Substitutions in a minibinder against a Bacteroidales winged helix-turn-helix protein

The site on this target, a winged helix-turn-helix domain-containing protein from Bacteroidales, posed a problem of mixed chemistry. A binder had to cover a largely nonpolar helix face and the strands beside it, while accommodating a glutamate near one end of that helix and an arginine at the other. All structures and binding effects described here were computed, not measured.

Target sequence: MKSDSIETITAEIKRLLYKENRISINDIMKTIHYPHEMVLIAIGYLLREDSIYFNEQYMIIEYKTFYF

Starting binder, 92 residues: SREKKFKKKIRKLRKKFRKSEKIEDIKERWKELIKLYKKLAEILEEFGVFPEILRIVRKIIKLMEKVEDEEIPFLIIAPEAVLEIFIRAALS

In the starting model, the binder's third helix lay against target E37, L40 and I41. Its fourth helix reached from target M1 and S3, across I41, G44, Y45 and R48, to F54 and E56. Each variant was made from the current lead and compared with it.

F17Y/A89I was predicted to strengthen binding greatly. In the binder's first helix, the added hydroxyl let Y17 hydrogen-bond to target R48. In the fourth, A89 had only grazed target M59, whereas the larger isoleucine packed against both F54 and M59. Binder E84 also gained a salt bridge to target R48, and binder R88 a hydrogen bond to the target F54 backbone. Either substitution could have been responsible, and both were carried forward.

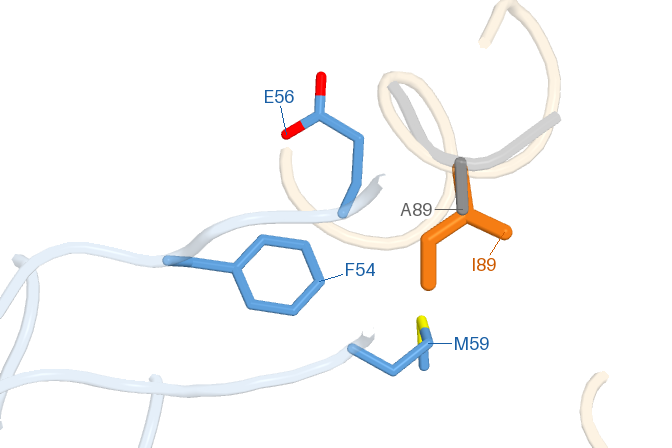
A89I beside target F54, E56 and M59, with the old side chain in gray, the new one in orange and target residues in blue. Here and below, any dashes link polar atoms that lie close in one sampled model; the text goes by what most predictions agree on, which may be fewer bonds.

E80Q/E84H was predicted to weaken binding sharply. On the binder's fourth helix, E84 had paired with target R48 while E80 brushed it. The variant could not be placed reliably, so the loss of negative charge near the arginine was only a plausible cause.

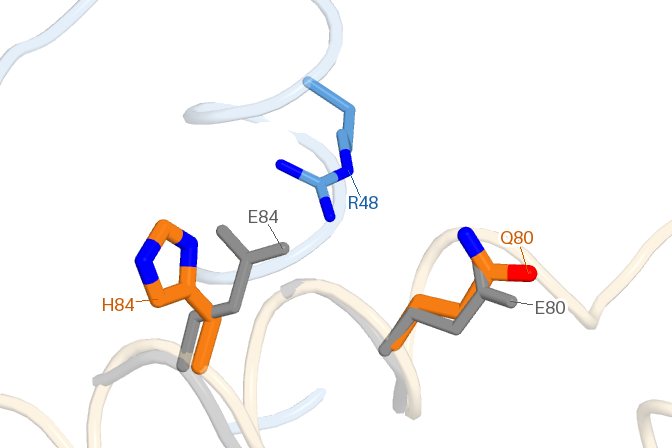
E80Q/E84H near target R48, with the variant laid onto the earlier design's pose.

I85V/R88Y also brought a large predicted weakening. Binder I85 had rested on target L47 and F54, and binder R88 had bonded to target E56 and the F54 backbone. No dependable complex emerged. Valine's shorter reach, tyrosine's lack of charge, or both may have loosened this end of the fourth helix.

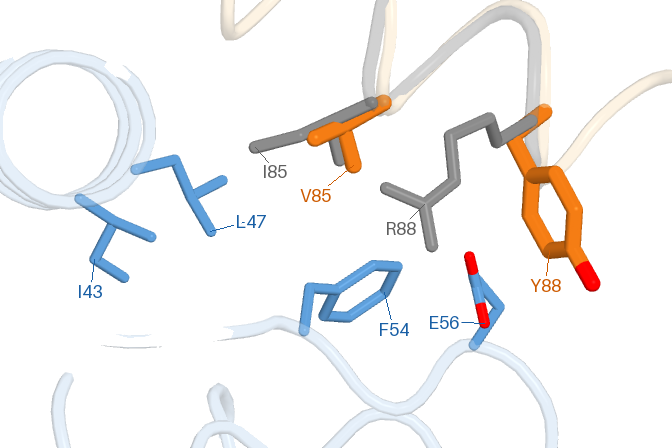
I85V/R88Y with target I43, L47, F54 and E56.

I77D was predicted to strengthen binding. The isoleucine, on the fourth helix, had lain against target Y45 and R48. Aspartate gave up Y45, as did the backbone of binder F74, but formed a salt bridge with R48. Charge pairing apparently outweighed those losses, and D77 joined the current lead.

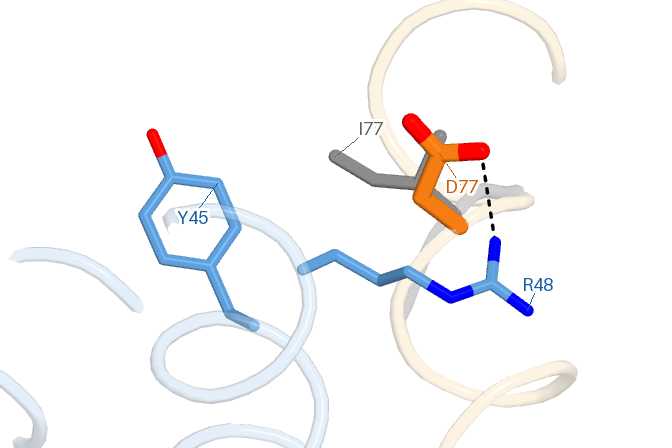
I77D beside target Y45 and R48.

K59R/I89R was predicted to weaken binding substantially. In the binder's third helix, R59 added a salt bridge to target E37. Binder R89, however, kept target M59 but lost F54, and neighboring binder R88 lost its backbone hydrogen bond. A charge on that nonpolar patch may have cost more than the new bridge returned.

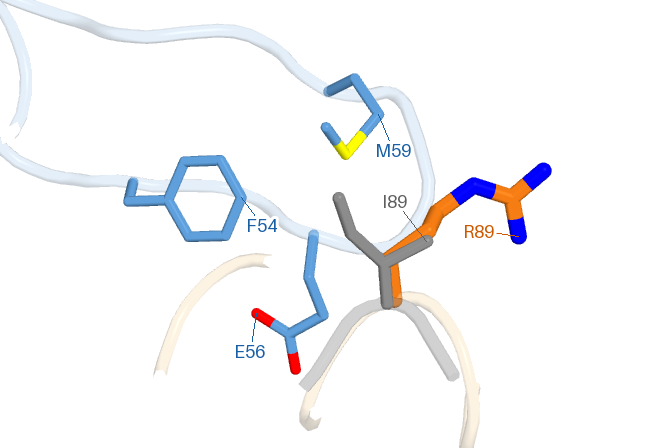
I89R with target F54, E56 and M59.

With V67M/E80Q, predicted binding was much weaker. Methionine in the binder loop touched target M1, as valine had. The clearer change was at target R48, which lost its salt bridges to binder positions 80 and 84. This pointed toward the neutralized glutamate without clearing the methionine.

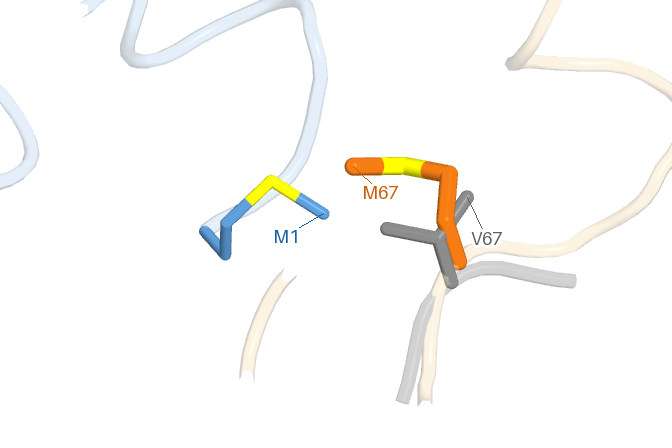
V67M next to target M1.

Y17F/I85S was predicted to weaken binding severely and gave no trustworthy arrangement of the chains. It removed the hydroxyl that had bonded to target R48 and put a small polar residue where isoleucine had covered target L47 and F54. The two effects could not be separated.

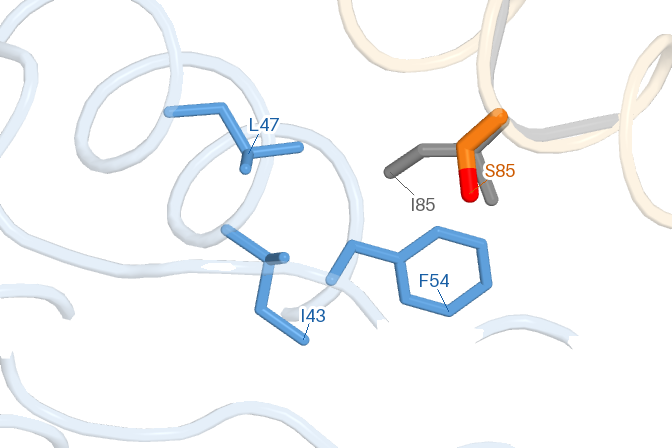
I85S near target I43, L47 and F54, with the variant superimposed on the earlier design's pose.

V67F/L75H weakened predicted binding markedly. Binder F67 scarcely reached target M1, and H75, in the binder's fourth helix, left target M1 and S3 for packing and a backbone hydrogen bond with Y45. Binder I60 and L63 also lost contacts, suggesting that the rings disturbed the seating of the third helix.

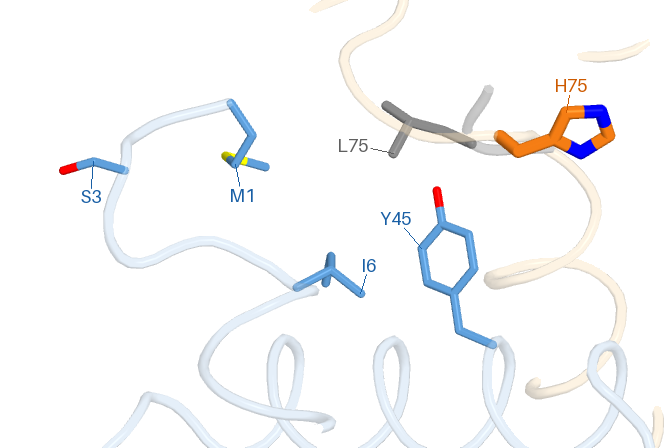
L75H among target M1, S3, I6 and Y45.

K59R/E84T was predicted to weaken binding greatly, and its placement was uncertain. Arginine preserved the charge facing target E37, whereas threonine could not replace the salt bridge to target R48. That made E84T a chemical suspect, although both variants containing K59R had fared poorly.

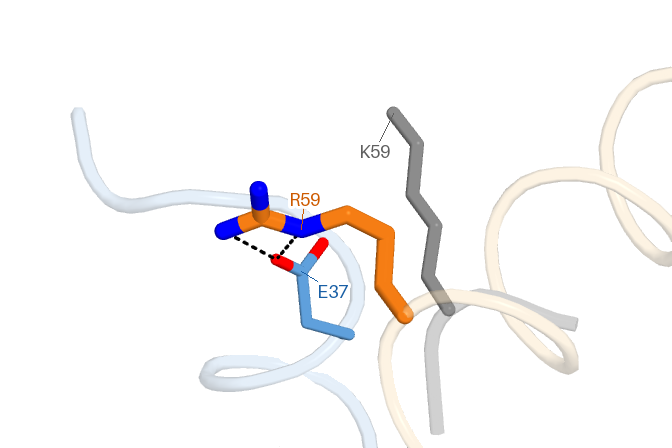
K59R beside target E37.

A78L alone produced a large predicted weakening. The alanine had sat against target I41 and Y45, in the middle of the interface. No reliable model was obtained, but the likely explanation was that leucine needed more room than the closely packed helices allowed.

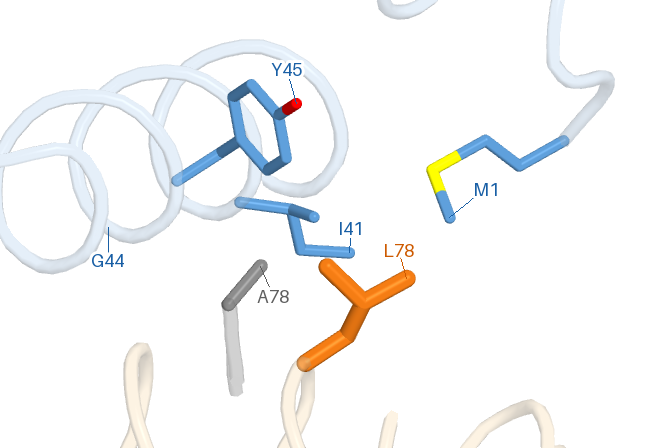
A78L with target M1, I41, G44 and Y45.

Y17Q/I85T was predicted to weaken binding, though less drastically. Binder Q17 did not maintain the hydrogen bond to target R48, and binder T85 held target F54 but lost L47. Threonine's branched shape may have preserved some packing, and new hydrogen bonds from binder E71 to target S3 may have compensated in part.

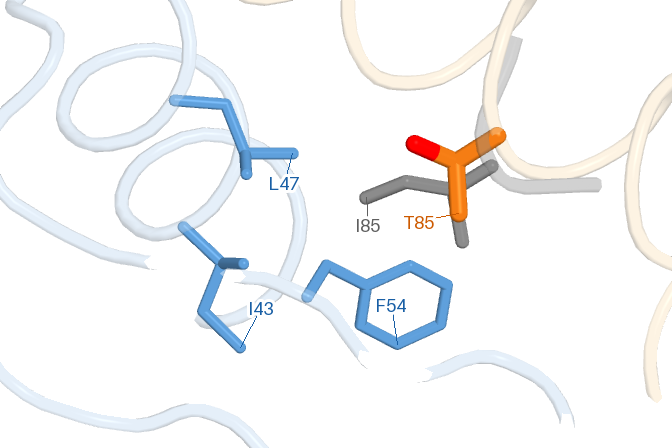
I85T beside target I43, L47 and F54.

For V67N, the prediction was much weaker binding. The polar asparagine made no lasting contact where valine had met target M1. Binder I60, L63 and L75 also lost contact with target I41, E37 and M1, respectively, so the loop valine may have helped position its neighbors.

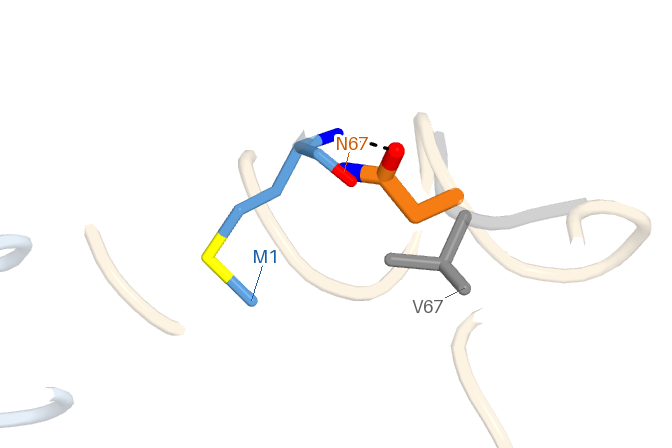
V67N near target M1.

L75R was predicted to weaken binding sharply. Arginine still touched target M1 but no longer S3, while binder V67 and P79 came away from target M1 and I41, respectively. A long, charged side chain seemed a poor substitute for leucine against the target's N-terminus.

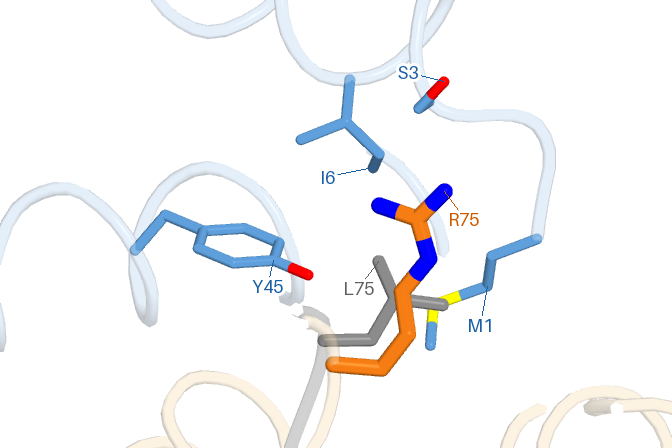
L75R with target M1, S3, I6 and Y45.

M64I/A81Q weakened modelled binding substantially. Position 64, in the binder's third helix, only skimmed target M1 with either residue. On the fourth helix, Q81 added target L47 to alanine's contacts with G44 and R48, but binder Y17, E80 and E84 all lost their bonds to that arginine. The glutamine probably crowded the space around it.

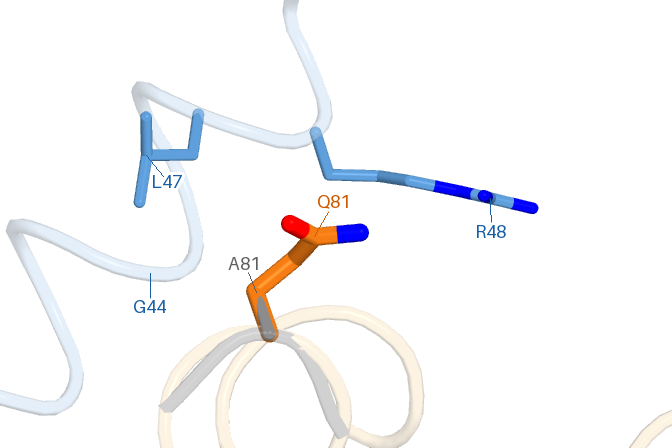
A81Q beside target G44, L47 and R48.

R88H was predicted to weaken binding greatly. Histidine stayed against target E56 but made neither the salt bridge to it nor the hydrogen bond to the F54 backbone. Binder I89 lost target F54 as well. Shorter and mostly neutral, histidine apparently lacked the reach and charge for this position.

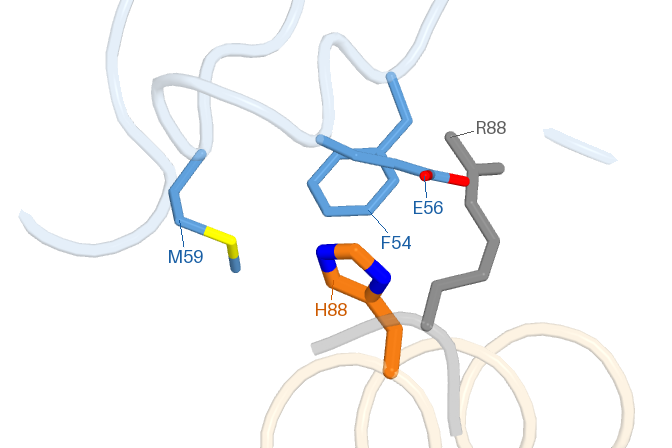
R88H with target F54, E56 and M59.

L75V/I89V led to far weaker predicted binding. Binder V89 retained target F54 and M59, but binder V75 kept only target M1, losing S3, and nearby packing rearranged. The shifts resembled those with L75R and hinted at position 75, although thinner packing at 89 could have contributed.

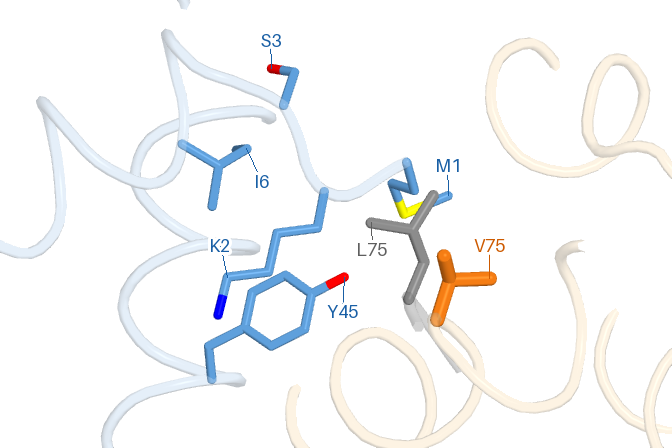
L75V among target M1, K2, S3, I6 and Y45.

A81G/V82A was predicted to strengthen binding greatly, and both substitutions were kept. Binder A81 had packed against target G44 and R48, and binder V82 against target I41, while their replacements made only glancing contacts. Binder L75 gained target K2 and binder E84 gained target L47, but binder Y17, L63 and V67 each lost a contact. These exchanges did not clearly explain the gain. Smaller side chains may have let the helices settle closer together.

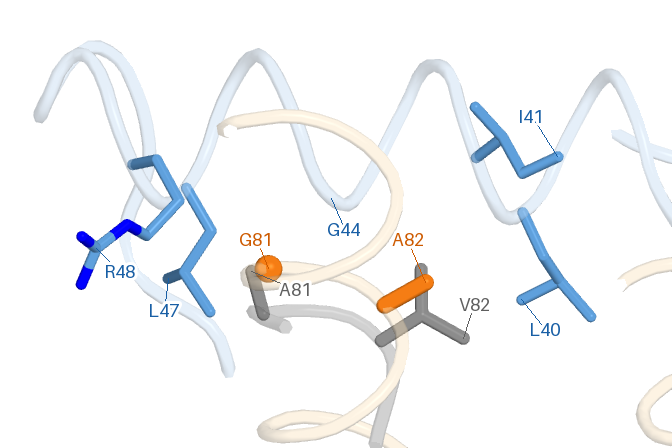
A81G/V82A facing target L40, I41, G44, L47 and R48.

The best design overall carried F17Y/I77D/A81G/V82A/A89I. Its interface was modelled with confidence, and it was predicted to bind far more strongly than the start.

Final sequence: SREKKFKKKIRKLRKKYRKSEKIEDIKERWKELIKLYKKLAEILEEFGVFPEILRIVRKIIKLMEKVEDEEIPFLIDAPEGALEIFIRIALS

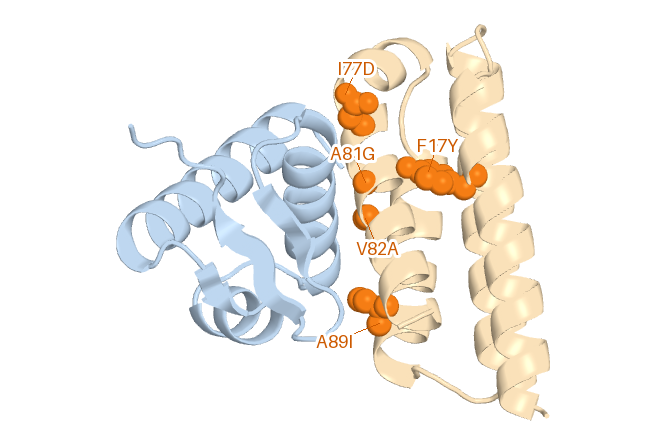
The whole final complex, with the target in pale blue, the binder in pale orange and side chains that differ from the start as orange spheres.

The predictions favored a binder whose fourth helix presented small residues to the target surface around I41, G44 and Y45: alanine at 78, and glycine and alanine at 81 and 82, the latter two supported only as a pair. Larger nonpolar side chains belonged on either side, with binder L75 on the target's N-terminus, binder I85 on target I43, L47 and F54, and binder I89 on target F54 and M59. The binder's third helix added packing through I56, I60 and L63. Valine remained the preferred residue tried at binder position 67, even though its direct contact was absent from the final model.

At the edges, the predictions favored complementary charge. In the final model, target R48 paired with binder E21, D77 and E80, while the hydrogen bond from binder Y17 appeared dispensable. Binder position 88 suited arginine, which reached both target E56 and the F54 backbone. The binder changes to avoid were bulk at 78, a polar residue at 67, charge at 75 and loss of the arginine at 88. Paired substitutions also argued, less directly, against bulk at 81, smaller or more polar residues at 85 and 89, and removing the acids around target R48.